# Fitting a minibinder to a DksA/TraR zinc finger protein

How does a small protein grip a surface crowded with charge? The site on this target, a zinc finger DksA/TraR C4-type domain-containing protein, mixes arginines and acidic side chains with a few nonpolar ones. Charged groups are comfortable in water, so a binder that covers them has to offer something in return.

Target sequence: MDGTTSLNDGRLRGQDLDAPERGAHGHEASRPAAGDLTREQIEELTALLLERRRGDQAEAERLAESLGIVLSARSDATADDEHDPEGPTLSSEWSRLQALRGETSDDIRAVDAALDRIRQGTYGACARCGSPIGVDRLRARPTAELCIGCALVVDS

Starting binder, 68 residues: MTKEEAIEILRRNLGYSYRDAKQLARYYAKHGEEAMRGLPPLSPERRREVAEALRALAKHLEKEEAAQ

Predicted structure:
């Protein structure tokens, strides 16, 4: 259906509708406040998130390349030495690179979730209590989902 | 201070991932103490430790970008 709010239960006023208030605009102003962020602040934070995403994608590409090099070296060592004990050193590097790849992938997901909240109009509102997260906190940590108070409770 | 030490200080004091630490370090490099306004409450000693780590991490990141 289209981005709308008015939609879709056919029998509501239906049809005629589709209608009306629905629409894409039904949740635009009346949804939980987007944390008291101005349009300019949303644009600033969007730019920070997009730049972070670009860096994460570039890092993911570098890690994939590095993992391929390590896998080739492990394969060559195995083929050449059959039982080479030096495999643990390559295994440690492989494990480190895999962890970094996982962290990078997790961050891309967090960034995309924050961008989705911007598109939905809920960015900046604490997911736990609904209060504004605060622009200073979001500038420091643009992926934050909780205000400082709720984050401290969850982390304690 | 090494990059890894700076990252660990930020994780210990703020609970920040490496990516969050990187973001904050870049923000700190541009805006100085203004970047500290969004952090949880810190004792003066811990606040100094965090600021030192942010300066160090920002320096390492600049070196890495220049070496590319």
């Amino acid at each position: 259906m289209d981005g709308t709010t008015s939609l879709n239960d056919g029998r509501l006023r239906g049809q005629d509708l589709d209608a009306p208030e629905r629409g894409a605009h039904g949740h635009e102003a009346s949804r939980p406040a987007a944390g008291d962020l101005t349009r300019e602040q949303i644009e600033e934070l969007t730019a920070l998130l997009l730049e972070r995403r670009r860096g994460d994608q570039a890092e993911a590409e570098r890690l994939a390349e590095s993992l391929g090099i390590v896998l080739s070296a492990r394969s060559d060592a195995t083929a050449d030495d059959e039982h080479d004990p030096e495999g643990p050193t390559l295994s440690s590097e492989w494990s480190r690179l895999q962890a970094l790849r996982g962290e990078t992938s997790d961050d891309i997901r967090a960034v995309d979730a924050a961008l989705d909240r911007i598109r939905q109009g809920t960015y900046g509102a604490c997911a736990r209590c609904g209060s504004p997260i605060g622009v200073d906190r979001l500038r420091a940590r643009p992926t934050a989902e909780l205000c400082i108070g709720c984050a401290l409770v969850v982390d304690s | 201070m090494t990059k890894e030490e700076a990252i660990e200080i930020l994780r210990r004091n703020l609970g920040y991932s490496y990516r969050d630490a990187k973001q904050l370090a870049r923000y700190y490099a541009k805006h100085g103490e203004e970047a500290m306004r969004g952090l949880p409450p810190l004792s003066p000693e811990r606040r100094r430790e965090v600021a030192e780590a942010l300066r160090a991490l920002a320096k390492h990141l600049e070196k890495e970008e220049a070496a590319q």

The structures and binding effects described here, however plausible, are computed and have not been measured. Each variant makes one replacement in the running best, which is initially the starting binder.

## The second helix and the region around binder residue 38

Following Y27Q, the target is predicted to be bound worse than by the running best. Tyr27, in the binder's second helix, rests against the target's Arg139 and Ala140, whereas glutamine only grazes Leu48 and Arg139. The lost packing may contribute, though one replacement cannot show what the position requires.

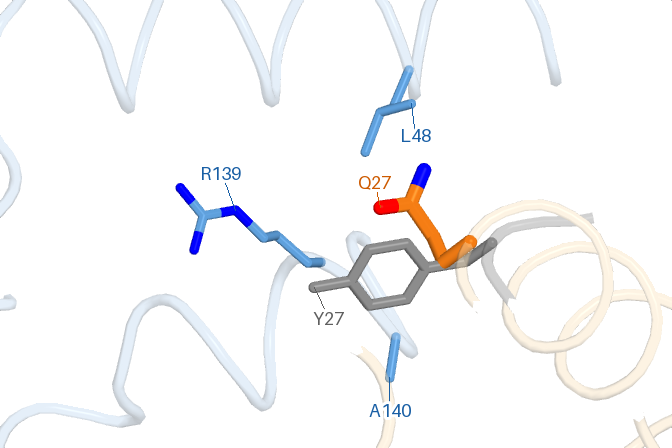
Y27Q beside target Leu48, Arg139 and Ala140, with the old side chain gray, the new one orange and target residues blue. Here and below, any dashes link polar atoms that lie close in one sampled model; the text counts only contacts that most of the models share.

G38Y renders the binder far less sticky toward the target in the model. Gly38, in a binder loop, skims the target's Asp136, Arg137 and Ile148. Tyrosine lies against the first two and hydrogen-bonds to Asp136, and binder Gln23 and Tyr27 also gain contacts. However, binder Arg37 loses its hold on Asp136, and Leu24 leaves target Ala140. The ring probably makes room for itself by disturbing its neighbors.

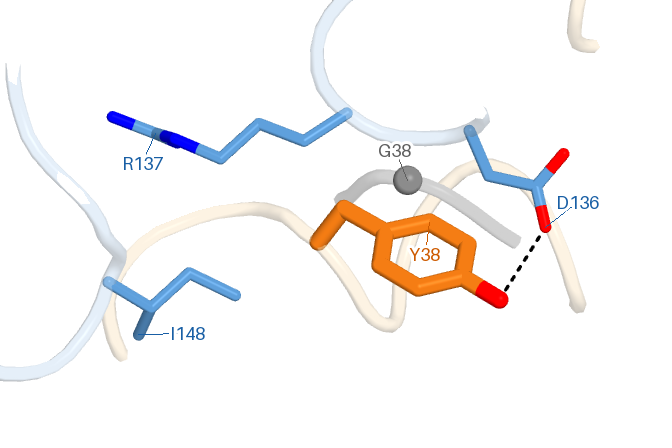
G38Y with target Asp136, Arg137 and Ile148.

Set against the running best, the Y27V variant has far inferior predicted binding. Valine keeps tyrosine's contact with target Arg139 but not with Ala140. Binder Gln23 gains contacts with both, while binder Arg37 loses its salt bridge to Asp136. Valine's branched side chain is a poor helix former, which may add to the cost.

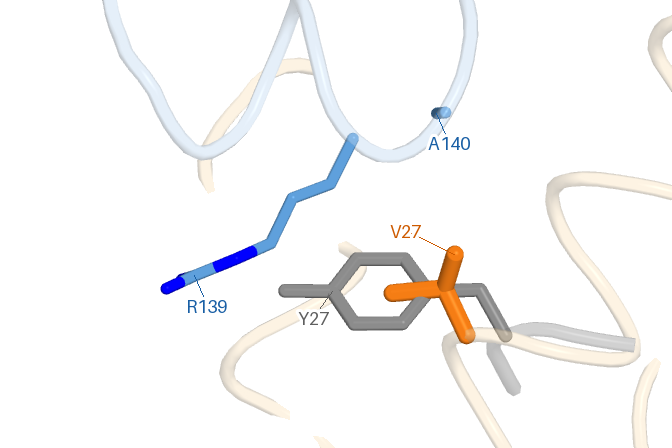
Y27V with target Arg139 and Ala140.

With L39Y installed, the design is expected to prove a far inferior binder. Leu39, in the binder loop, lightly touches the target's Ala140 and Ile148. The variant has no reliably modelled placement on the target, so its contacts cannot be interpreted. Possibly the larger, polar-tipped ring does not fit where leucine does.

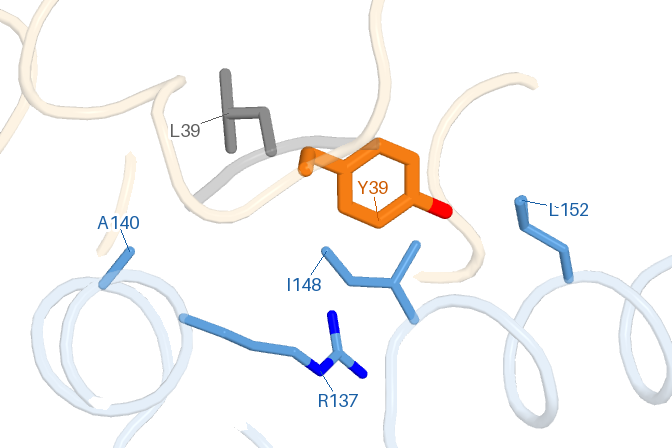
L39Y with target Arg137, Ala140, Ile148 and Leu152.

The R37W variant is computed to bind less tightly than the running best. Arg37, in the binder's third helix, forms a salt bridge with target Asp136, although it also lies near the positive Arg139. Tryptophan still leans on Asp136 but carries no charge. The salt bridge seems to be worth more than relief from the nearby repulsion.

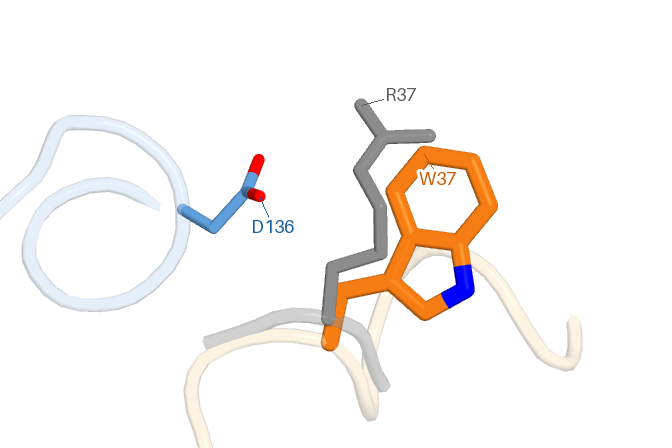
R37W with target Asp136.

If the binder undergoes Y27S, its complex is predicted to form about as readily as before. Serine retains contact with target Arg139 and gives up Ala140. Meanwhile, binder Gln23 reaches Ala140, His31 meets Arg139, and Arg19 gains a salt bridge to Asp107. These adjustments may compensate for the ring. Since serine fares better than glutamine or valine, size alone cannot explain this position.

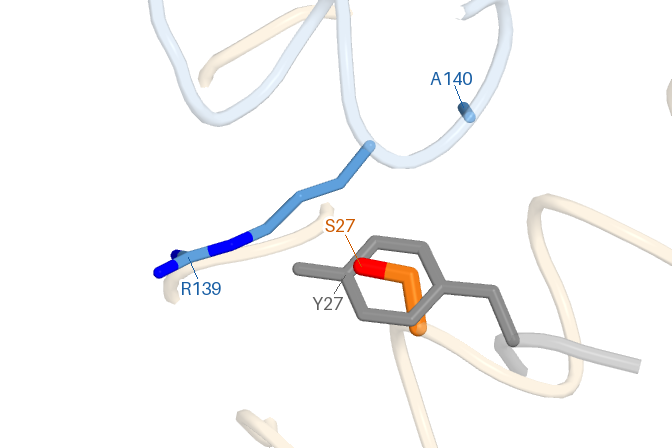
Y27S with target Arg139 and Ala140.

Following R19I, the target is expected to be bound about as well as by the running best. Arg19, in the binder's second helix, makes a salt bridge with target Asp56, hydrogen-bonds to Thr104, and lies along Thr104 and Asp107. Isoleucine keeps only the Asp107 contact, while binder Gln23 gains one with Leu48. Arginine's polar bonds may barely repay the cost of shedding water and immobilizing a long side chain.

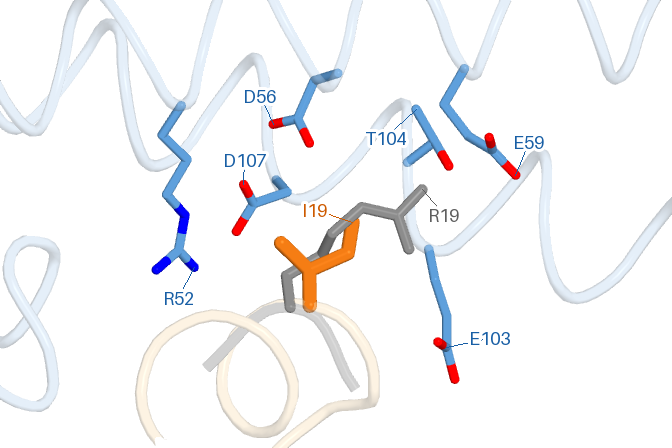
R19I with target residues including Asp56, Thr104 and Asp107.

P40Y makes the binder far less sticky, according to the prediction. Pro40, in the binder loop, just brushes the target's Ile148 and Leu152. Tyrosine settles against Leu152 and hydrogen-bonds to Asp155, so the contacts do not explain the decline. Proline restricts the backbone, and the loop may depend on that stiffness.

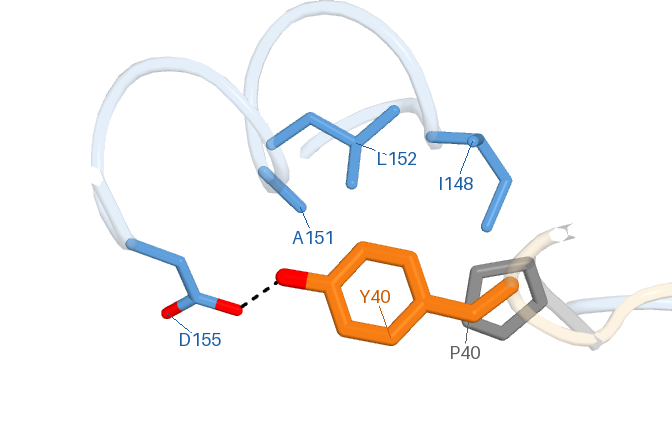
P40Y with target Ile148, Ala151, Leu152 and Asp155.

## Binder residues facing the target's Arg141 loop

Compared with the running best, the Q23E variant shows far inferior computed binding. Gln23, in the binder's second helix, sits against target Pro142. Glutamate lies against Arg52 instead, without forming a salt bridge. Nearby arginines might seem to invite an acid, but a partly covered charge without a well-placed partner is probably costly.

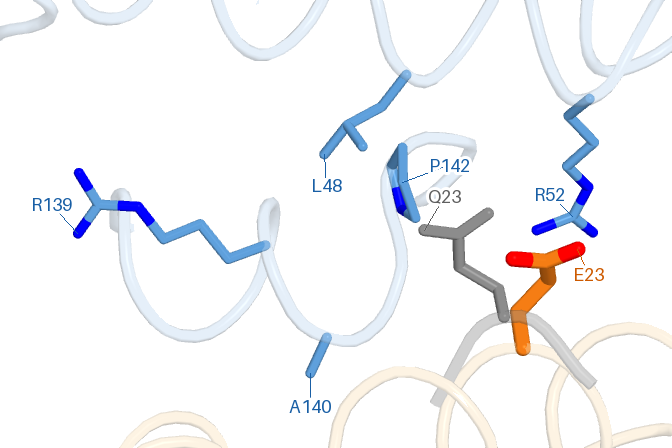
Q23E with target Leu48, Arg52, Arg139, Ala140 and Pro142.

With Y16V in place, the design is predicted to be a far inferior binder. Tyr16, in the loop before the binder's second helix, rests on target Arg141. Valine touches the same residue, so the difference probably lies in the kind of contact. An aromatic face can attract arginine's flat, positive end in a cation–π interaction, which valine cannot provide.

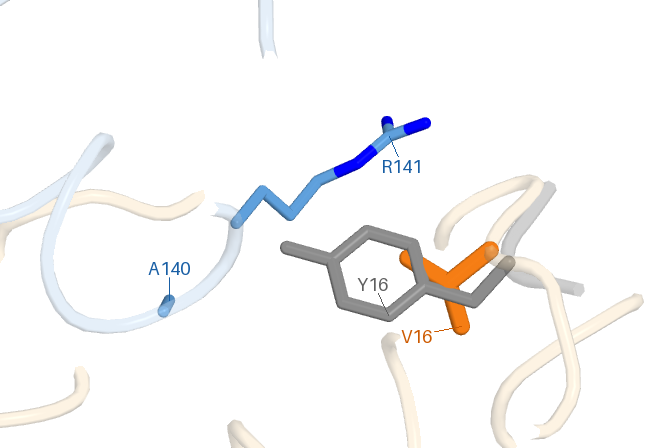
Y16V with target Ala140 and Arg141.

The Y16R variant binds far less tightly than the running best in the model. Arginine hydrogen-bonds to the backbone of target Ala140, and binder Gln23 gains a bond to the backbone of Arg139. But tyrosine's packing against Arg141 gives way to a close approach of like charges. Both replacements at this position suggest that Arg141 prefers an aromatic partner.

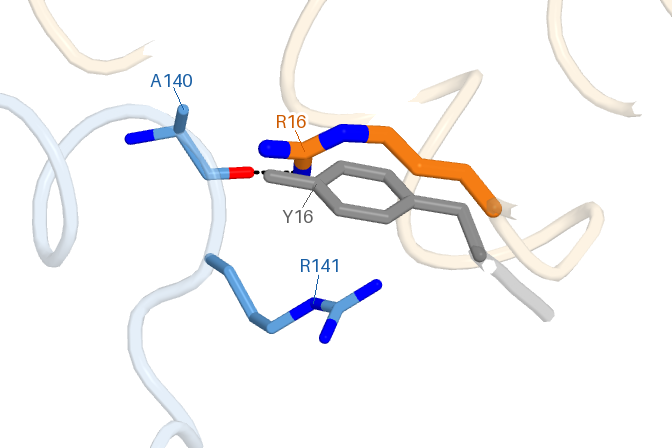
Y16R with target Ala140 and Arg141.

If the binder undergoes D20N, its complex is expected to form far less readily. Asp20, in the binder's second helix, forms salt bridges with the target's Arg52 and Arg141. Asparagine has nearly the same shape but no charge, and the model finds no dependable arrangement for the complex. The negative charge therefore appears to anchor the binder between these arginines.

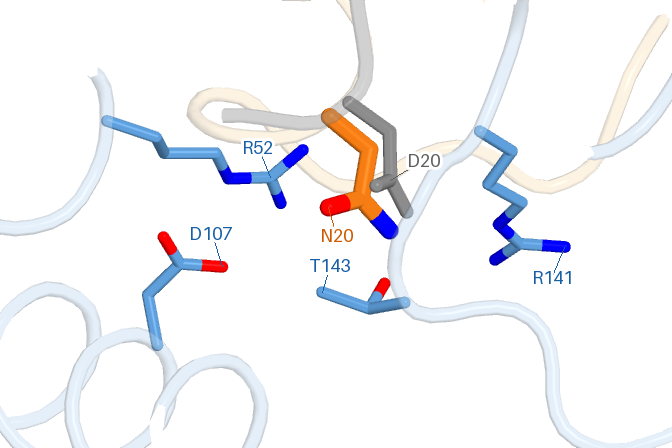
D20N, laid onto the earlier design's pose, with target Arg52, Asp107, Arg141 and Thr143.

Following Q23H, the target is predicted to be bound better than by the running best. Histidine preserves glutamine's contact with target Pro142, adds packing against Leu48 and Ala140, and hydrogen-bonds to the backbone of Arg139. A flat, largely neutral ring with polar nitrogens plausibly suits this mix of nonpolar surface and exposed backbone, as charged glutamate did not. Q23H is carried forward into the new running best.

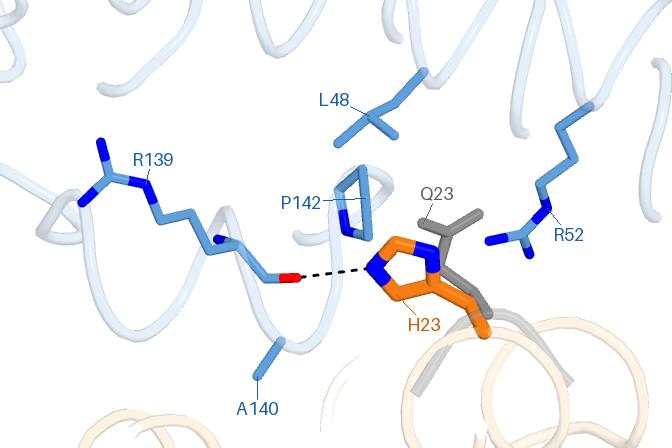
Q23H with target Leu48, Arg52, Arg139, Ala140 and Pro142.

## Along the second helix and its flanking loops

Y27S, now made alongside His23, leaves the binder less sticky in the prediction. Tyrosine's contacts with target Arg139 and Ala140 disappear, serine makes no lasting contact of its own, and binder Asp20 loses a hydrogen bond to Thr143. The compensating contacts seen earlier do not appear, perhaps because His23 already covers Ala140. A replacement tolerated in one design needs retesting in the next.

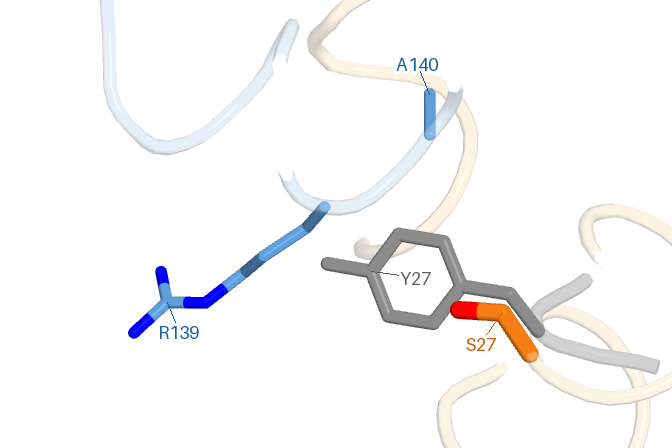
Y27S in the His23 design, with target Arg139 and Ala140.

Set against the running best, the R19G variant shows superior predicted binding. The arginine's salt bridge to target Asp56 and its contact with Asp107 are gone, and the glycine backbone hydrogen-bonds to Arg52. Binder Tyr18 now lies against Leu100 and Glu103, and His23 against Arg52, although Tyr27 loses Ala140. Glycine usually destabilizes a helix, but here removing the side chain may let the helix settle closer, which bulky isoleucine would not allow. R19G joins Q23H in the running best.

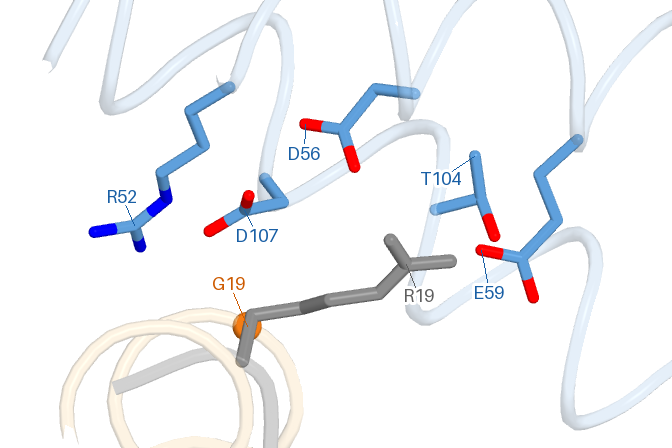
R19G with target residues including Arg52, Asp56 and Asp107.

With S17Q installed, the design is expected to prove a roughly equivalent binder. Ser17, in the loop before the binder's second helix, only skims the target's Asp107 and Arg141, and glutamine finds no consistent partner. Binder Gly15 loses its backbone hydrogen bond to Arg141 at no evident cost. The side chain at 17 seems to contribute little, and serine stays.

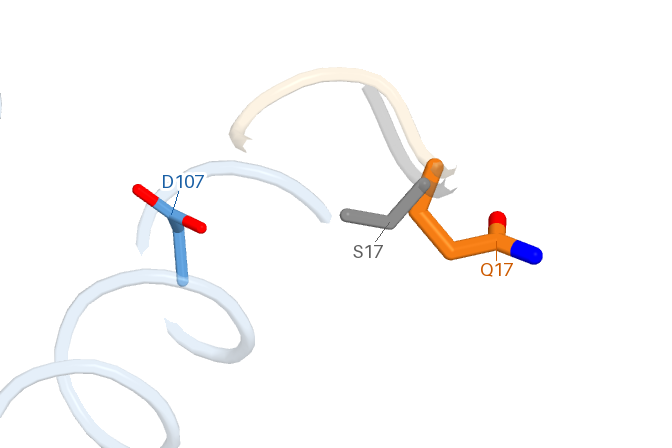
S17Q with target Asp107.

The L24R variant is computed to bind far less tightly than the running best. Leu24, in the binder's second helix, meets target Ala140, as does the arginine, while binder Gln68 loses its packing against Arg62. These changes hardly explain so large a drop. A likely reason is that alanine offers nothing to a positive charge, and the flanking Arg139 and Arg141 may repel it.

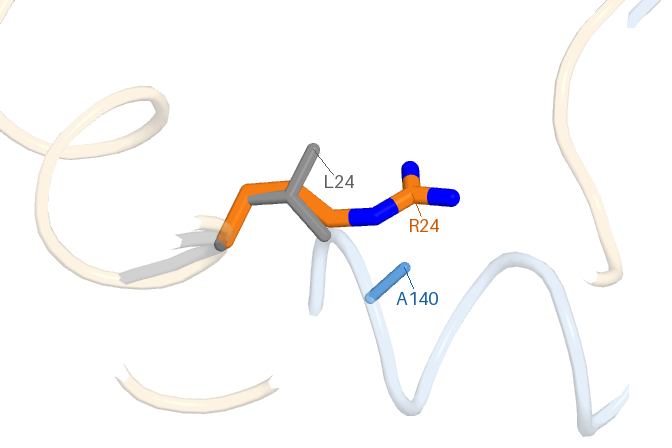
L24R with target Ala140.

If the binder undergoes P41K, its complex is predicted to form about as readily as before. Pro41, in a binder loop, makes only glancing contact with target Ile148, and lysine has no persistent contact with the target. This position appears peripheral, and the running best keeps its proline.

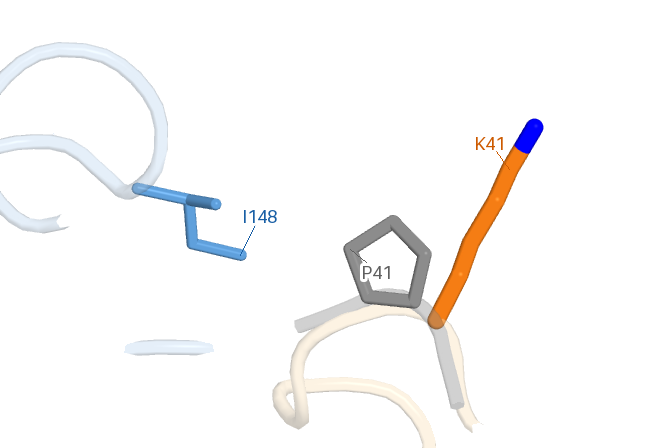
P41K with target Ile148.

## The assembled interface

The best design overall carries Q23H and R19G. It is predicted to bind far better than the starting binder, and its interface is modelled with confidence.

Final sequence: MTKEEAIEILRRNLGYSYGDAKHLARYYAKHGEEAMRGLPPLSPERRREVAEALRALAKHLEKEEAAQ

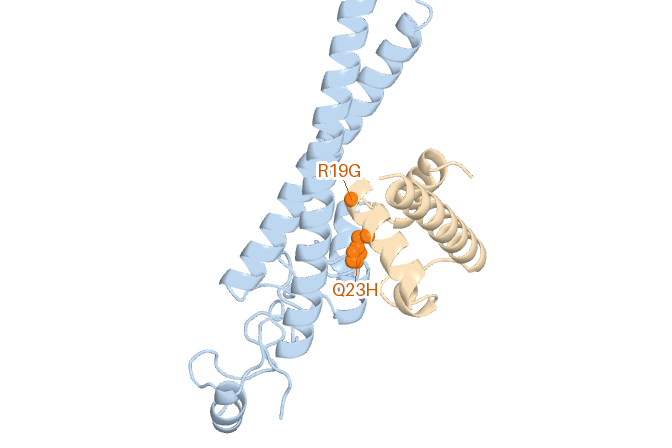
The final complex, with the target pale blue, the binder pale orange and the side chains changed from the start shown as orange spheres.

## What this target wants from a binder

The predictions favor an interface built around the binder's second helix and the loop before it. Position 20 needs a negative charge to pair with the target's Arg52 and Arg141, and position 16 does best with an aromatic ring against Arg141. At 23, histidine combines packing against Leu48, Arg52 and Pro142 with a hydrogen bond to the backbone of Arg139. Glycine is favored at 19, where its backbone meets Arg52 and the neighboring Tyr18 reaches Leu100 and Glu103.

The models also favor keeping nonpolar Leu24 against target Ala140, Tyr27 against Leu48 and Arg139 once His23 is present, and Arg37 near Asp136. Binder Lys22 and Gln68 reach target Glu59 and Arg62, but neither is tested directly. Positions 17 and 41 tolerate the polar replacements tried.

The predictions argue against positive charge at 16 or 24, glutamate at 23, valine at 16 or 27, and tyrosine at 38, 39 or 40. An added contact is no guarantee of better predicted binding, so judge each side chain by what it lets its neighbors do as well as by what it touches.